# Substitutions in a nanobody designed against a restriction endonuclease S subunit

The starting design is a nanobody that sits mainly on loops of a bacterial restriction endonuclease subunit S. Structures and outcomes alike are computed, and none has been checked by experiment.

Target sequence: MYPSVVELRESIYYYAWVQRKLTEVVSISAGGDVDKTKLTEEGEYPVLANALTNSGIVGYYDSYKVEAPAVTVTGRGDVGHAVARHVNFTPVVRLLSLKSDVLDADFLANMLNQTNILVESTGVPQLTAPQLGSYKISYPNFNEQTKIGQLLNAFDNLIAANQKHRIIML

Starting nanobody: QVQLVESGGGLVRPGGSLRLSCAASGSTSGIEIMGWYRQAPGKQRELVARIFDFGYADYADSVKGRFTISRDNAKNAVYLQMNSLKPEDTAVYYCNAITNDEEGDQYWGQGTQVTVSS

The predicted pose of the binder on its target:
């Protein structure tokens, strides 16, 4: 009762992994309004919005609402972009924040970015916490997640560096 | 309901400048983000620039340094100053607005044509 070679290859990859709805393994919240009186150009704790530039940083506060590690996901404008956060922050402009006791932040952000959230939400004005929570994620034990997250981050950095230094092929 | 009306498009030679304007009318309280997207025929709509109600501006890499977005919250208007225009900037430019309510409704203008050609 063994799968075929193709099924075995794919099954070995997934046998060590479990699949859950995001709502079962993360808590999701949406950021509030910006307090302009607290917003500075430099500071200790980033204020994060649904901006795609500067890693979403639109300024700084001297306090925070979300403790790292966490993942932010854009829910408005260009939706579905996930970033792992390793500094305490305040999400604003309805930016989605994901906290988990079982998922590594770098792993989670990378897995969410591989999901076709943008394609599925093209006709929808935003991605809400319930909608994001309905997606499923597959994951191994935490140590393997950490290794996978670090590997995928290193791979992304290598691709970006090659694109910056090249382009022999045109 | 929010209605957006663009103006300022046209034909210009490479290296030239244009200024796009967009006025919002209707239920305009709570507009959090205003901006500009563009779409060439047969291509996907892409972000050009957007500006939040607190003043932060976000630009596509392809236009940074050449385009400047600005916003007048009292008039519910957004402007795009386009300098050093290139043929690849040719597209229909759409004004966009996003409200800060729970639904985050998104509104689009009808578009204004920008053509950069020698």
């Amino acid at each position: 009762m063994y799968p075929s070679v193709v099924e075995l290859r794919e099954s070995i990859y997934y046998y060590a992994w479990v699949q859950r709805k995001l709502t079962e393994v993360v808590s999701i919240s949406a950021g509030g309004d910006v307090d302009k009186t607290k917003l500075t150009e430099e500071g200790e704790y980033p204020v994060l919005a649904n901006a795609l530039t500067n890693s979403g940083i639109v300024g700084y506060y001297d306090s925070y609402k979300v403790e790292a590690p966490a993942v932010t996901v854009t829910g408005r404008g260009d939706v579905g972009h996930a970033v792992a956060r390793h500094v305490n922050f305040t999400p604003v402009v309805r930016l989605l924040s994901l906290k988990s006791d079982v998922l590594d932040a770098d792993f989670l952000a990378n897995m969410l970015n591989q999901t076709n959230i943008l394609v599925e939400s093209t006709g929808v004005p935003q991605l809400t916490a319930p909608q994001l929570g309905s997606y499923k994620i597959s994951y191994p034990n935490f140590n393997e997640q950490t290794k996978i997250g670090q590997l995928l981050n290193a791979f992304d950095n290598l691709i970006a560096a090659n694109q910056k230094h090249r382009i022999i092929m045109l | 309901q929010v209605q957006l009306v663009e103006s300022g498009g046209g034909l210009v030679r490479p290296g030239g400048s244009l200024r796009l304007s967009c006025a919002a009318s209707g239920s305009t309280s709570g507009i959090e983000i205003m901006g500009w997207y563009r779409q060439a025929p047969g291509k996907q709509r892409e972000l050009v620039a957007r500006i939040f109600d607190f003043g932060y501006a976000d630009y596509a890499d392809s236009v940074k340094g050449r385009f400047t977005i600005s916003r007048d919250n009292a008039k519910n208007a957004v402007y795009l100053q386009m300098n050093s225009l290139k043929p690849e900037d040719t597209a229909v430019y759409y004004c966009n607005a996003i409200t800060n309510d729970e639904e985050g409704d998104q509104y689009w203008g009808q578009g204004t044509q920008v053509t950069v050609s020698s």

Both chains are numbered sequentially, not by an antibody scheme. The nanobody's CDR1 lies against target V93 and R76. In CDR2, F54 packs against target V34, K36, L39 and V58, R50 forms a salt bridge with target D78, and residues 52, 56 and 58 cover the target's A49 to V58 stretch. CDR3 makes backbone hydrogen bonds to target R76, R94 and Q126. Every substitution is in the nanobody and is made on the running best, initially this design.

1. Y56L replaces a CDR2 tyrosine that hydrogen bonds to target T53 and packs against target V58. Predicted affinity decreases sharply. No reliable binding pose emerges, which suggests that hydrophobicity alone cannot stand in for the tyrosine in this design.

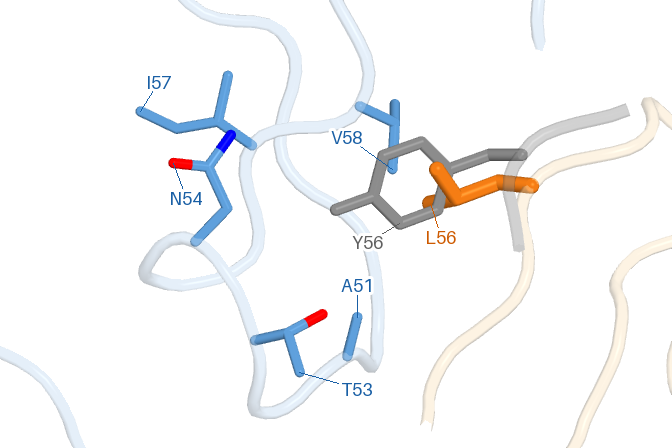
Y56L near target T53 and V58, with the old side chain in gray, the new one in orange and target residues in blue. In every panel, a dashed line is a polar contact in that particular model; the text goes by what most predictions agree on, which may be fewer bonds.

2. E32T, Y56W and E103G are combined. E32 in CDR1 forms a salt bridge with target R76, touches target V93 and lies near the like-charged target D33. Y56 contacts target T53 and V58, and the backbone of E103 in CDR3 bonds to target Q126. The candidate comes out behind in the prediction. Its placement is uncertain, and the lost salt bridge, bulkier ring and more flexible loop cannot be separated as causes.

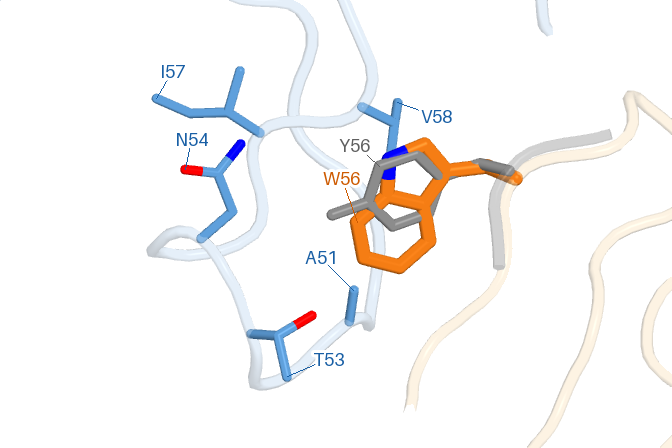
Y56W beside target A51, T53 and V58.

3. Y56R, D58E and T99I alter the tyrosine and two other contact residues. D58 in CDR2 packs against target A51 and T53 and hydrogen bonds to T53 and the backbone of target L52 and T53. The backbone of T99 in CDR3 bonds to target R76. The set is computed to be strongly unfavorable. The model cannot place the nanobody confidently, and no single substitution can be blamed.

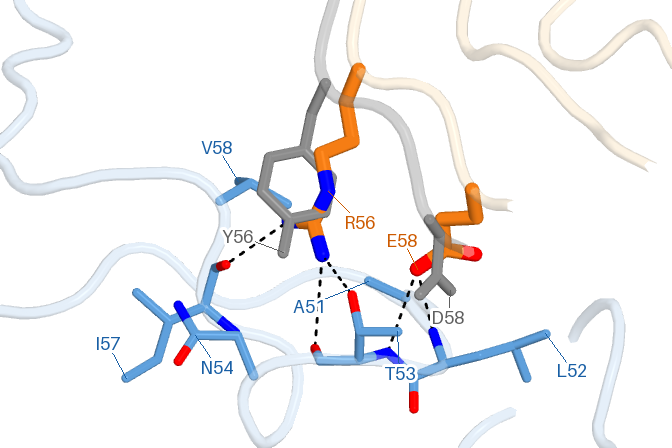
D58E and Y56R with target L52, T53 and V58.

4. Y56F removes only the hydroxyl from the tyrosine that meets target T53 and V58. It is predicted to be neutral, and the starting design remains the running best. F56 keeps the packing on V58 but loses the bond to T53, so that bond probably contributes little.

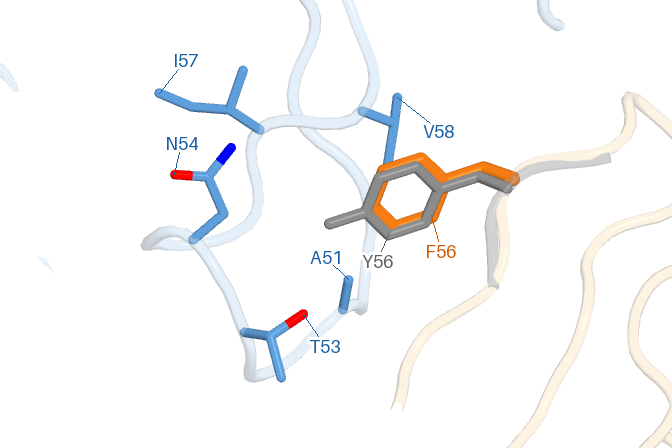
Y56F next to target T53 and V58.

5. Y56K puts a flexible, positive side chain in place of the same ring on target T53 and V58. The candidate falls far behind in the prediction. It has no dependable pose, perhaps because lysine packs poorly here and brings a charge to an uncharged patch.

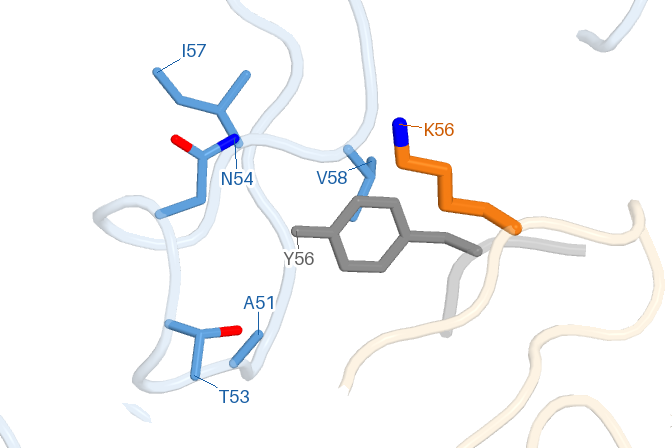
Y56K alongside target A51, T53 and V58.

6. F52E replaces a CDR2 phenylalanine that packs against target A49, A51 and V93. The substitution is predicted to be highly deleterious. No convincing complex forms, plausibly because a carboxylate gives up water among these nonpolar side chains and gains no partner.

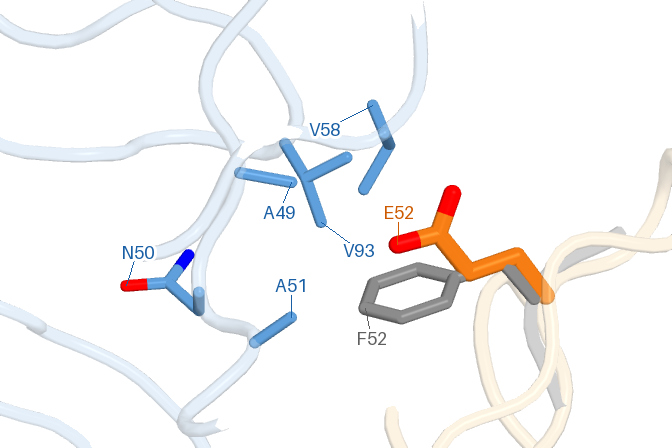
F52E overlaid on the earlier pose, near target A49, A51 and V93.

7. Y56M, D58Y and E102Y are made together. Y56 contacts target T53 and V58, D58 bonds to target L52 and T53, and the backbone of E102 in CDR3 bonds to target Q126. Predicted affinity decreases steeply. The pose is unresolved. Losing the carboxylate at 58 may matter, but its effect is not isolated.

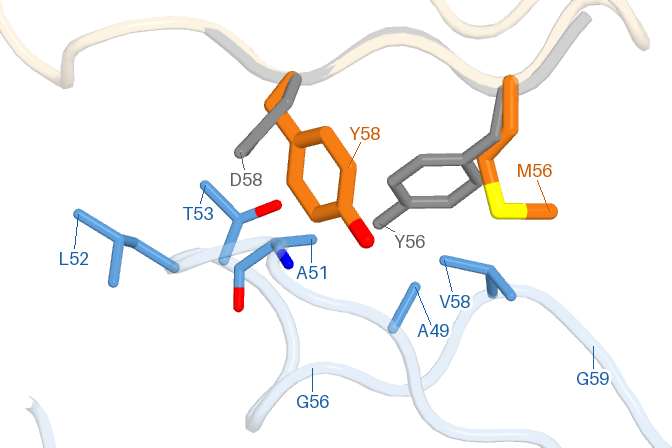
D58Y and Y56M overlaid on the earlier pose, with target L52, T53 and V58.

8. D58E, N96F and I98E span CDR2 and CDR3. D58 contacts target A51, L52 and T53, N96 has no consistent target contact, and I98 only grazes target R76 and G77. The candidate comes out ahead in the prediction and becomes the running best, carrying all three forward. E58 keeps the hydrogen bonds and packs against target A51 and L52. F96 packs on target V124, while E98 forms a salt bridge with target R76 and a hydrogen bond to target Q126. Nanobody G104 and Q106 gain bonds to target Q126 and V124, respectively, while N100 and E103 lose backbone bonds. Giving two little-used positions complementary partners may explain the gain, although no substitution can be credited alone.

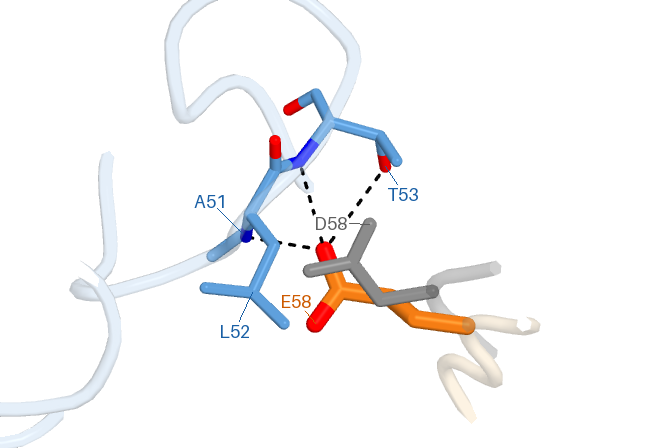
D58E beside target A51, L52 and T53.

9. F52L shrinks the ring that, in the running best, packs against target V93. This is computed to be very unfavorable. L52 of the nanobody scarcely reaches V93, and its R50 and E58 lose their packing on target L52. Together with F52E, this suggests that the position needs the ring's size and shape as well as nonpolar character.

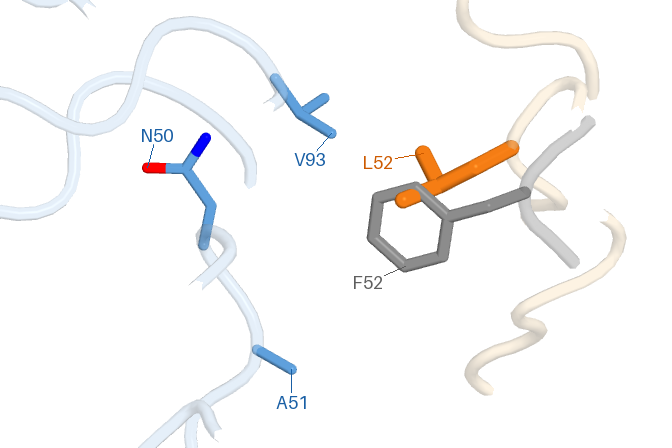
F52L with target N50, A51 and V93.

10. T99S removes a methyl group from a residue whose backbone bonds to target R76. Predicted affinity is essentially unchanged, and T99 stays. Serine keeps the bond, as expected for a contact made by the main chain.

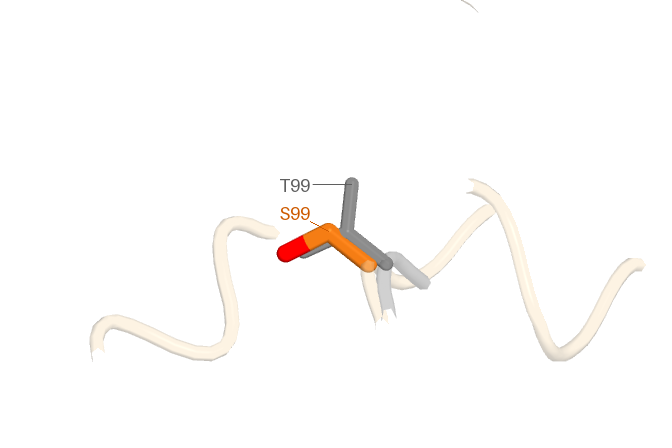
Close-up of T99S.

11. E58R reverses the charge of the residue that packs on target A51 and L52 and bonds to target L52 and T53. The prediction puts this candidate well behind. No trustworthy pose is found. A carboxylate can accept hydrogen bonds from backbone NH groups and arginine's guanidinium cannot, which probably explains the loss.

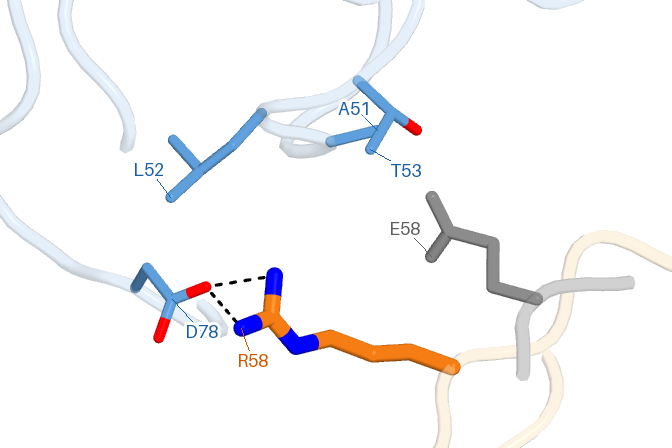
E58R near target A51, L52, T53 and D78.

12. Y56V places a small, branched side chain where tyrosine contacts target T53 and V58. It is predicted to be beneficial and joins the running best. V56 packs against target A51 and T53. Nanobody F52 shifts from target V93 to target N50 and A51, and nanobody R50 trades contacts with target N50 and L52 for target G77. The smaller residue may let CDR2 settle differently. Because Y56L was tested before the substitutions at 58, 96 and 98, the contrast could reflect either shape or background.

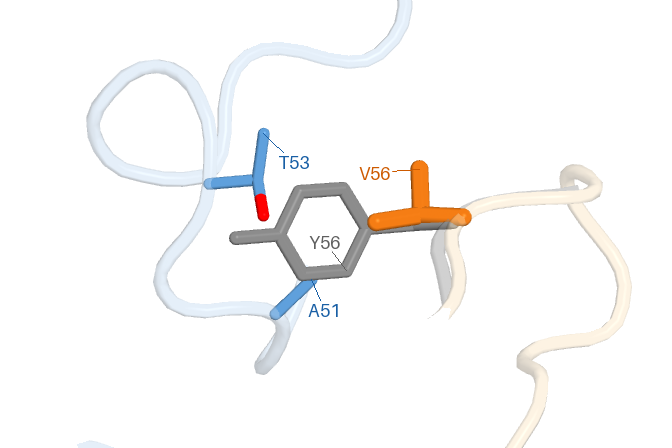
Y56V with target A51 and T53, the old nanobody overlaid on the new pose.

13. A57L enlarges a CDR2 alanine that makes only marginal contact with target T53. Predicted affinity decreases greatly. Leucine touches T53 just as lightly, so the contacts do not explain the result.

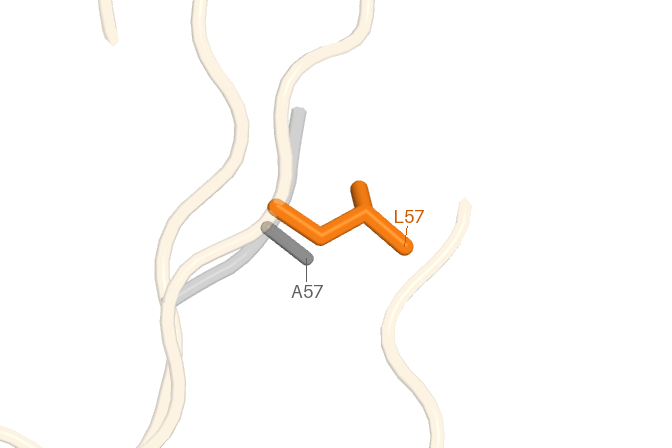
Close-up of A57L.

14. E32Y replaces a CDR1 glutamate that now packs against target V93. The substitution is computed to be unfavorable. Y32 bonds to target N50 and packs on target R76 and V93, and nanobody F54 gains contact with target A51. However, D53 loses a salt bridge with target K36, F54 leaves target V34, and E102 loses a backbone bond to target R76. The ring appears to gain local contacts at the expense of the other loops.

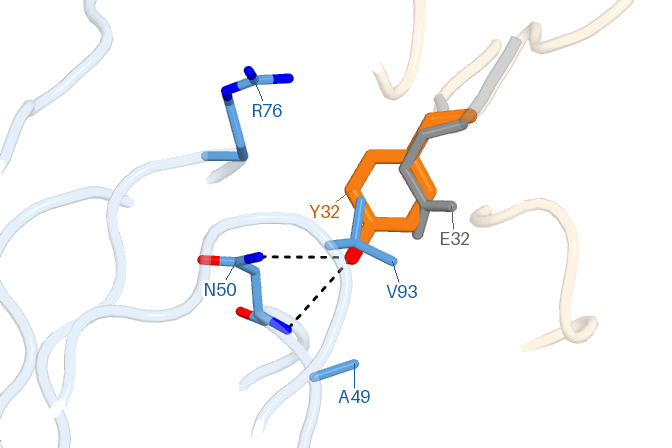
Y32 in the E32Y substitution, among target N50, R76 and V93.

15. V56Q puts a longer, neutral polar side chain in place of the valine on target A51 and T53. Predicted affinity increases, and the candidate becomes the running best. Q56 packs only against A51 and shows no new hydrogen bond, leaving the gain unexplained by the contacts.

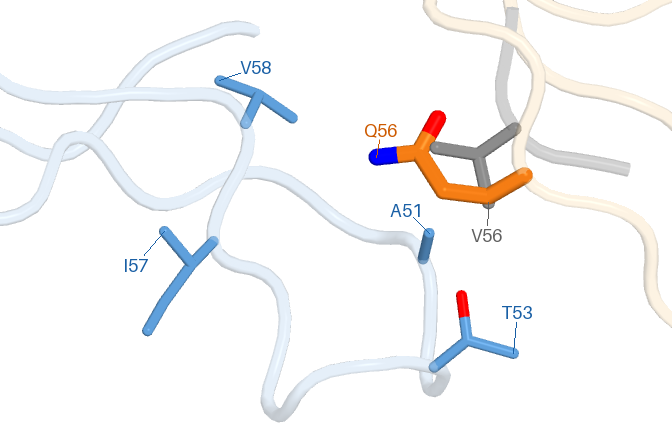
V56Q beside target A51, T53 and V58.

The best design overall carries Y56Q, D58E, N96F and I98E. It comes out far ahead of the start in the prediction, with a confidently modelled interface.

Final nanobody: QVQLVESGGGLVRPGGSLRLSCAASGSTSGIEIMGWYRQAPGKQRELVARIFDFGQAEYADSVKGRFTISRDNAKNAVYLQMNSLKPEDTAVYYCFAETNDEEGDQYWGQGTQVTVSS

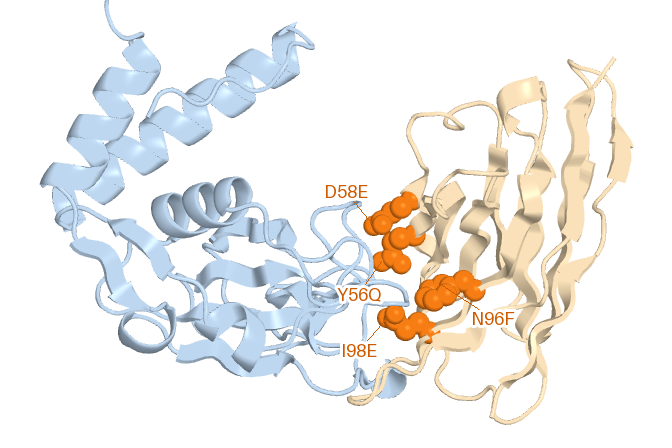
The final complex, with the target in pale blue, the nanobody in pale orange and side chains that differ from the start as orange spheres.

Against this target, the predictions favor a CDR2 with phenylalanine at 52 against target N50 and A51, and an acidic residue at 58 bonding to the backbone of target L52. Position 56 depends on context: tyrosine or phenylalanine serves in the starting design, whereas valine and then glutamine do better in the later one. Nanobody F54 covers the patch around target V34, L39 and V58, and D53 pairs with target K36, though neither was varied.

In CDR3, the predictions favor F96 on target V124 and E98 bonding to target Q126, tested only together and with E58. Nanobody Y37, Q106 and W108 also pack around V124. Backbone bonds from nanobody 99, 101 and 102 hold target R76, and 99 accepts either threonine or serine. The predictions weigh against glutamate or leucine at 52, arginine at 58, leucine at 57, tyrosine at 32 and, at least in the starting design, leucine or lysine at 56.